# Side-chain swaps in a minibinder against a thioredoxin family protein

The target was a thioredoxin family protein from Bacillota: MLMRELYEKGIKYNEFLEEADQKYRREFEKCYEDIKLSEKTLERIEKITEKIRVLVFAEPWCPDCIVSLPVLKKIAEINGLIDFAILPREGYEDFLEKYKYEGKPRIPTFIFLNEKYEELGAFVEIPQMLKDIYARGYQPDIIVARREYRQGKYSEVIAGDFLQIIEGSKKAGDGER

The starting design was a 63-residue minibinder: NNFTIAQTRRLIDIAQELIAGAKEVIRTKPKYASDYEPDLREFQAFLAQFQKDLARLIAEGGN

The site had two parts. In one, a target helix presented Pro140 and Ile143 to the binder's hydrophobic side chains, with Arg146 and Arg147 alongside. In the other, the target's loop residue Trp61 met the binder near the turn between its helices.

All structures and binding outcomes were computed from models rather than measured. Each round applied one or more swaps to the incumbent, the best design so far.

## Round 1

Leucine 18 to asparagine, lysine 29 to arginine and aspartate 39 to alanine together gave far weaker predicted binding than the incumbent. Asn18 kept target Ile143 but lost Arg146 and Arg147, Arg29 stayed against target Trp61, and Ala39 gave up a salt bridge to target Arg146. This round alone could not apportion the blame.

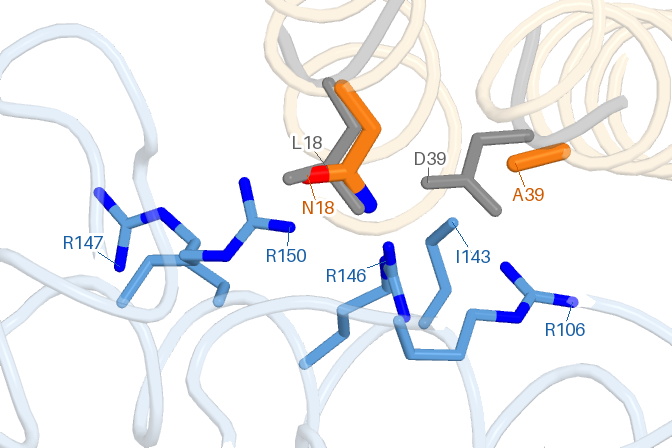
Leucine 18 to asparagine and aspartate 39 to alanine, old side chains gray and new ones orange, with target Ile143, Arg146 and Arg147 in blue. Each close-up shows one of several predicted models, with close polar atoms joined by dashes; some don't hold up in repeat predictions, and the text doesn't count them.

## Round 2

With alanine 15 to tyrosine, modelled association was strongly disfavored. Ala15, in the first helix, had rested against target Ile143. The variant could not be placed reliably, so crowding by the large ring was only a plausible guess.

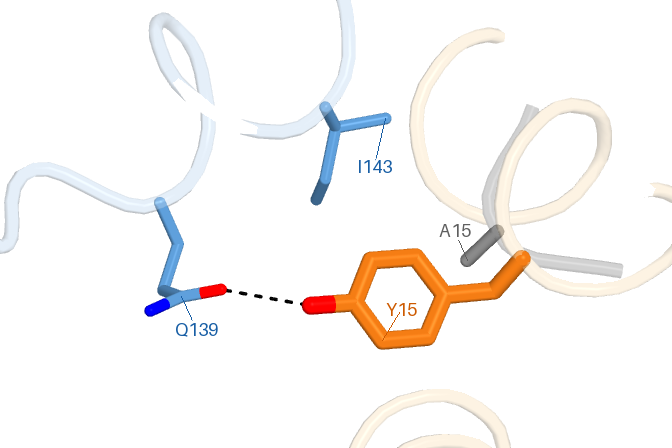
Alanine 15 to tyrosine, with target Gln139 and Ile143.

## Round 3

Phenylalanine 46 to alanine was predicted to benefit binding, and was carried forward. In the second helix, Ala46 still touched target Gln139 and Ile143 but no longer Ile142. Losing a contact did not explain the gain, though the ring may have been too bulky here.

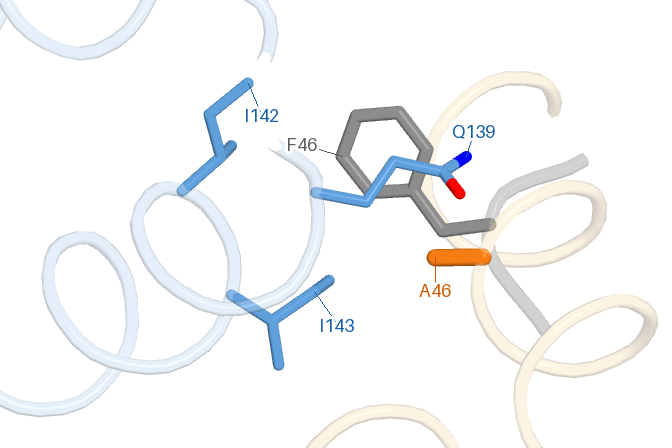
Phenylalanine 46 to alanine, with target Gln139, Ile142 and Ile143.

## Round 4

Phenylalanine 50 to leucine gave a binder expected to be looser than the incumbent. The ring, in the second helix, had covered target Gln139, Pro140 and Ile143, whereas leucine only grazed Ile143. Hydrophobicity alone was apparently not enough.

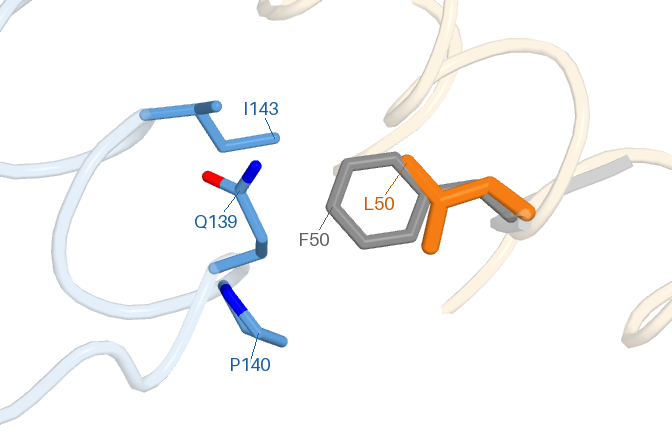
Phenylalanine 50 to leucine, with target Gln139, Pro140 and Ile143.

## Round 5

Introducing phenylalanine 50 to isoleucine sharply lowered computed binding. Ile50 made no lasting contact with the target. Like leucine, it probably lacked the reach and flat face that this patch suited.

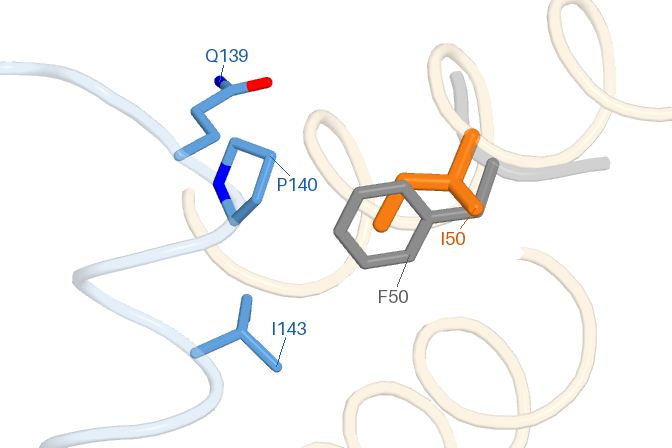
Phenylalanine 50 to isoleucine, with target Gln139, Pro140 and Ile143.

## Round 6

Tyrosine 36 to leucine appeared to compromise predicted binding. This second-helix position still met target Trp61, but despite new contacts elsewhere, binder Val25 lost target Pro63 and binder Tyr32 no longer lay against target Arg89. The aromatic ring may have helped seat this whole region.

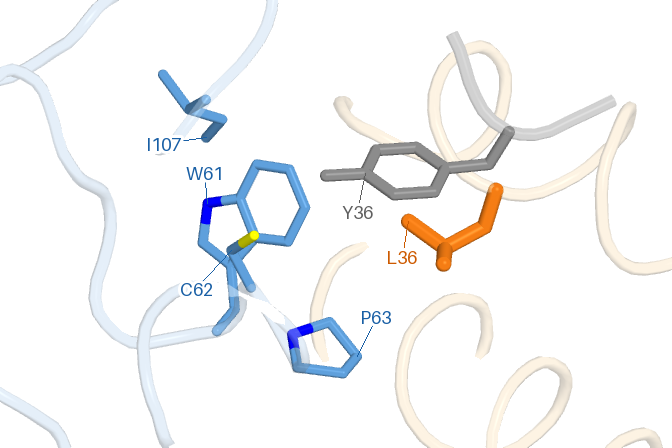
Tyrosine 36 to leucine, with target Trp61, Cys62 and Pro63.

## Round 7

Tyrosine 32 to valine made modelled binding far weaker. Val32, in the connecting loop, still touched target Trp61 and Arg89. However, binder Ser34 lost its backbone hydrogen bond to target Lys104 and binder Val25 left target Pro63, suggesting that the shorter side chain let the region shift.

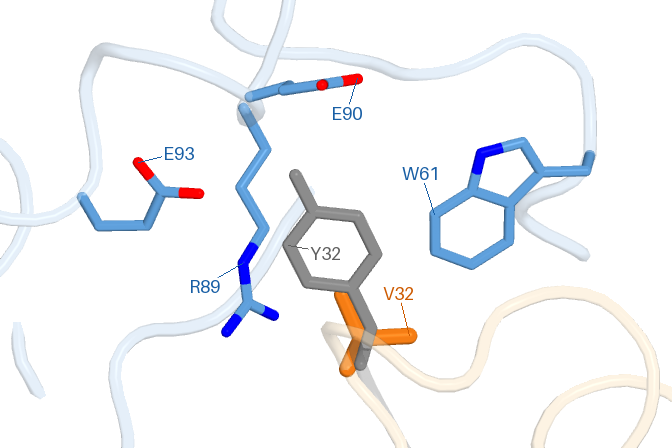
Tyrosine 32 to valine, with target Trp61 and Arg89.

## Round 8

For the binder carrying valine 25 to phenylalanine, lysine 31 to phenylalanine and phenylalanine 50 to tyrosine, predicted association was strongly disfavored. Phe25 kept target Trp61 but lost Pro63, and Phe31 forfeited the loop's salt bridge to target Glu90. Tyr50 gained a hydrogen bond to the backbone of target Gln139. No single swap could be held responsible.

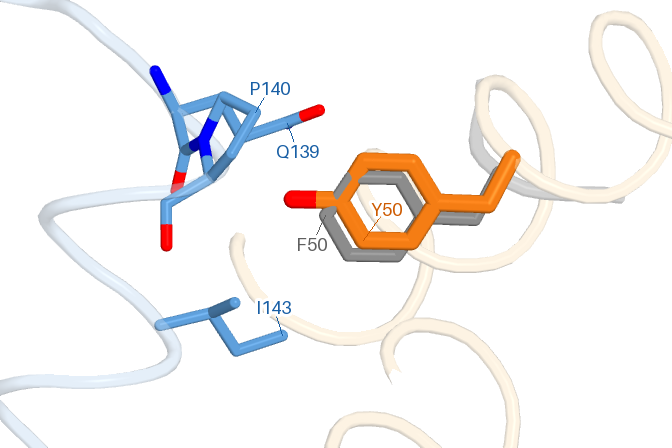
Phenylalanine 50 to tyrosine, with target Gln139, Pro140 and Ile143.

## Round 9

Threonine 28 to isoleucine was predicted to be neutral, and the incumbent stayed. At the end of the first helix, threonine had only brushed target Tyr24. Isoleucine brushed target Trp61 as well, presumably too lightly to matter.

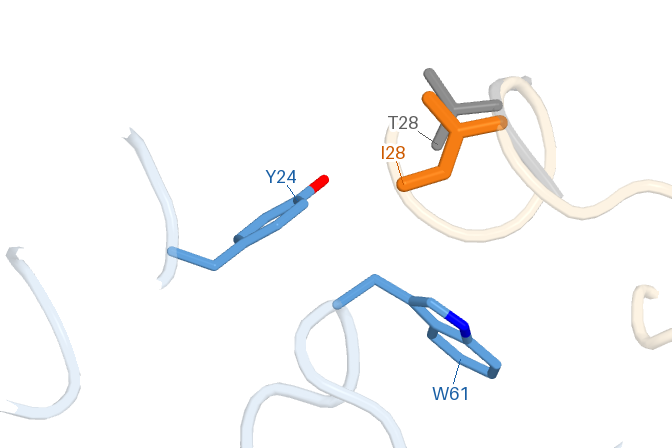
Threonine 28 to isoleucine, with target Tyr24 and Trp61.

## Round 10

Phenylalanine 3 to tyrosine, tyrosine 32 to glutamine and aspartate 39 to tryptophan were together expected to loosen binding. Near the binder's N-terminus, Tyr3 kept target Pro140 but lost Tyr138. Gln32 stayed on target Trp61 and hydrogen-bonded to Arg89, while Trp39 traded the salt bridge with target Arg146 for contact with Tyr134. Their effects could not be separated.

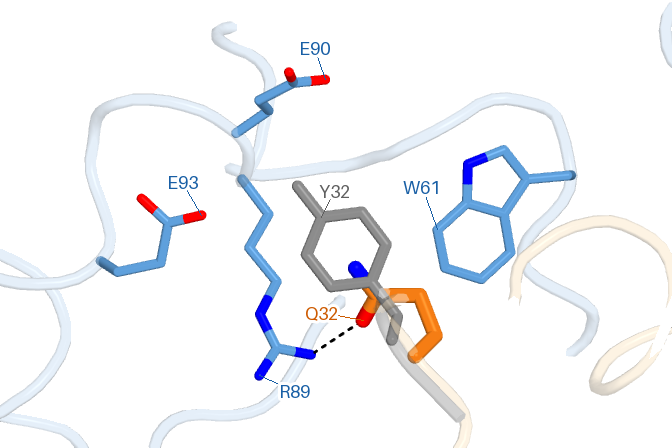
Tyrosine 32 to glutamine, with target Trp61 and Arg89.

## Round 11

Introducing leucine 18 to asparagine alone left computed binding about the same, and the swap was not kept. Leucine, in the first helix, had lain against target Ile143, Arg146 and Arg147. Asparagine instead hydrogen-bonded to the backbone of Ile143, which, with new contacts elsewhere, may have compensated.

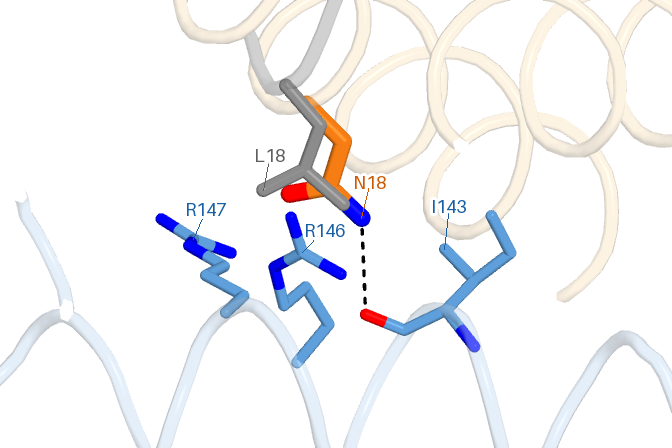
Leucine 18 to asparagine, with target Ile143, Arg146 and Arg147.

## Round 12

Valine 25 to tyrosine appeared to impair modelled binding. Late in the first helix, valine had touched both Trp61 and Pro63 of the target, but tyrosine kept only Pro63. A compact side chain seemed to fit between them better than a ring.

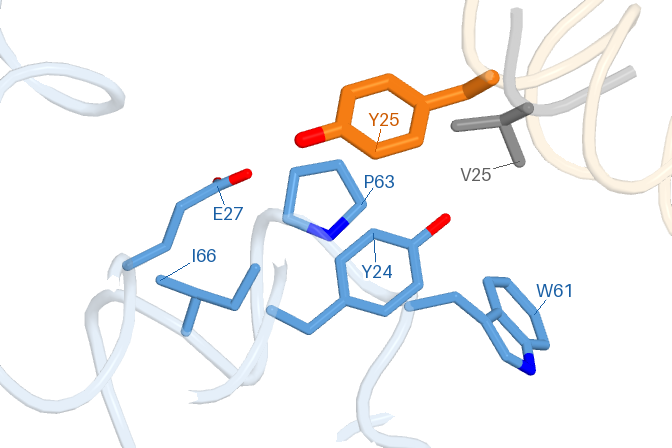
Valine 25 to tyrosine, with target Trp61 and Pro63.

## Round 13

Leucine 18 to phenylalanine gave far weaker predicted binding. The ring kept leucine's partners and added target Arg150, yet binder Asp39 lost its salt bridge to target Arg146, and contacts with target Pro63 and Lys104 disappeared. The extra bulk probably disturbed the wider fit.

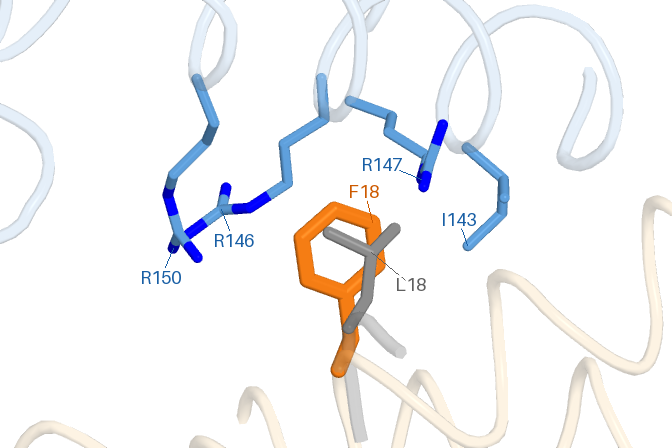
Leucine 18 to phenylalanine, with target Ile143, Arg146, Arg147 and Arg150.

## Round 14

With lysine 29 to arginine, computed association was on par with the incumbent, which stayed. Either long, positive side chain could lie against target Trp61 from the loop. Since Asn18 had also been neutral alone, Ala39 became the likeliest cause of the loss in round 1, although it was never isolated and the incumbent had since changed.

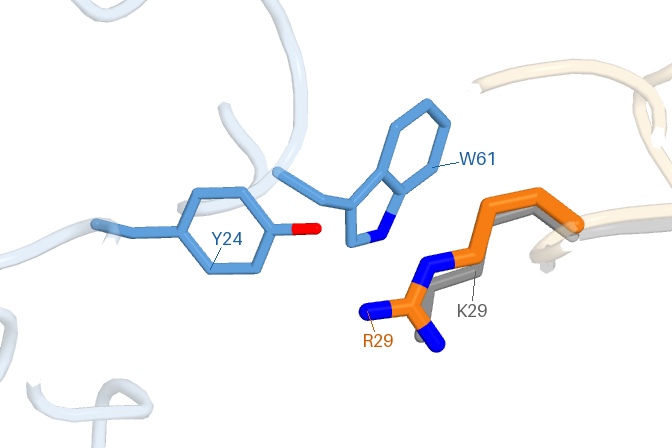
Lysine 29 to arginine, with target Tyr24 and Trp61.

## Round 15

Tyrosine 36 to histidine was predicted to be highly detrimental. His36 still touched target Trp61, so the contacts did not explain the drop. Taken with the leucine result, it suggested a need for tyrosine's larger aromatic surface.

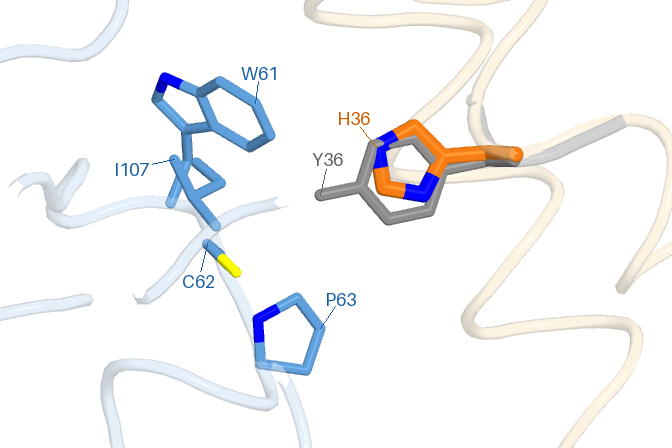
Tyrosine 36 to histidine, with target Trp61, Cys62 and Pro63.

## Round 16

Glutamate 42 to tryptophan gave a binder expected to roughly match the incumbent, and was not kept. From the second helix, glutamate had skimmed target Gln139 and Ile142. Tryptophan settled against both and reached target Ile143, but binder Phe43 lost that same residue, perhaps cancelling the gain.

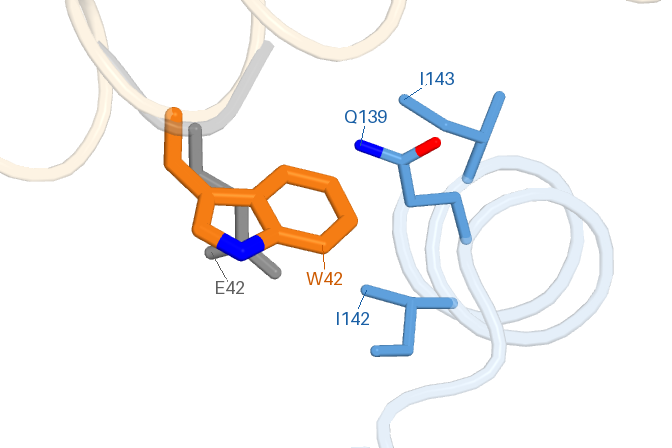
Glutamate 42 to tryptophan, with target Gln139, Ile142 and Ile143.

## Round 17

Introducing isoleucine 14 to methionine raised predicted binding, and the variant became the incumbent. This first-helix position kept target Arg147 and exchanged Ile143 for Val144. The longer, more flexible methionine plausibly followed the target's surface better.

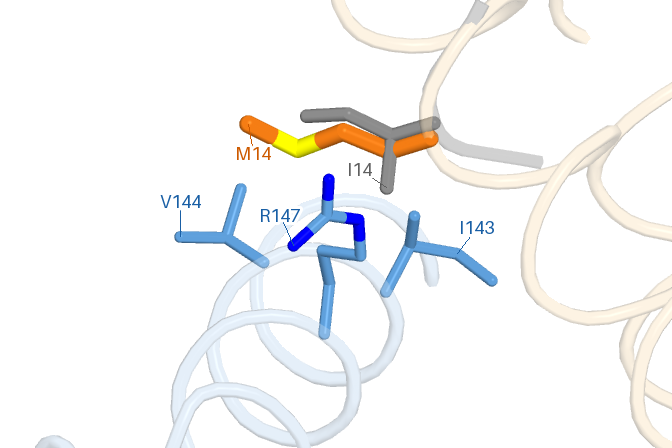
Isoleucine 14 to methionine, with target Ile143, Val144 and Arg147.

## Round 18

Glutamate 17 to lysine, alanine 22 to glutamate and glutamate 42 to tyrosine together appeared to boost modelled binding, and all were kept. In the first helix, Glu22 formed a salt bridge to target Arg150, where alanine had made no stable contact. Tyr42 lay against target Gln139 and Ile142. Lys17 still touched target Arg147 but replaced a salt bridge with a like-charge pairing. The credit belonged only to the combination.

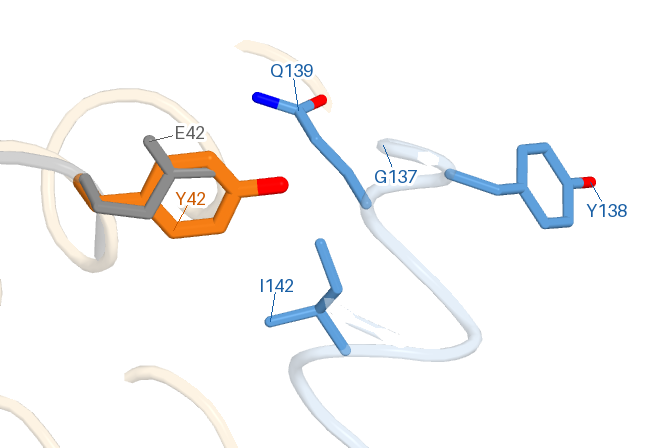
Glutamate 42 to tyrosine, with target Gln139 and Ile142.

## What the target wanted

The best design combined Met14, Lys17, Glu22, Tyr42 and Ala46, and was predicted to bind far better than the start: NNFTIAQTRRLIDMAQKLIAGEKEVIRTKPKYASDYEPDLRYFQAALAQFQKDLARLIAEGGN

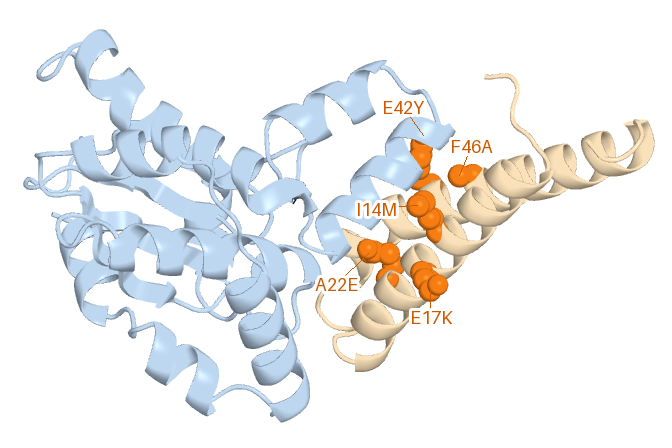
The final complex, target pale blue and binder pale orange, with side chains that differ from the start as orange spheres.

Along the target helix, the predictions favored a hydrophobic binder face with carefully matched sizes. Phe3 and Leu11 met target Pro140, while Leu18, Phe43 and Phe50 gathered around target Ile143. Position 50 preferred phenylalanine to aliphatic residues, position 46 a small alanine, and position 14 a flexible methionine. Around target Trp61, the predictions favored tyrosines at binder positions 32 and 36 and a compact valine at 25.

The favored design also paired binder Asp39 and Glu22 with target Arg146 and Arg150 and placed tyrosine at 42, though none of these was tested alone. The predictions argued against aromatic rings at binder positions 15, 18, 25 and 46, against smaller side chains at 32, 36 and 50, and, more tentatively, against removing the negative charge at 39.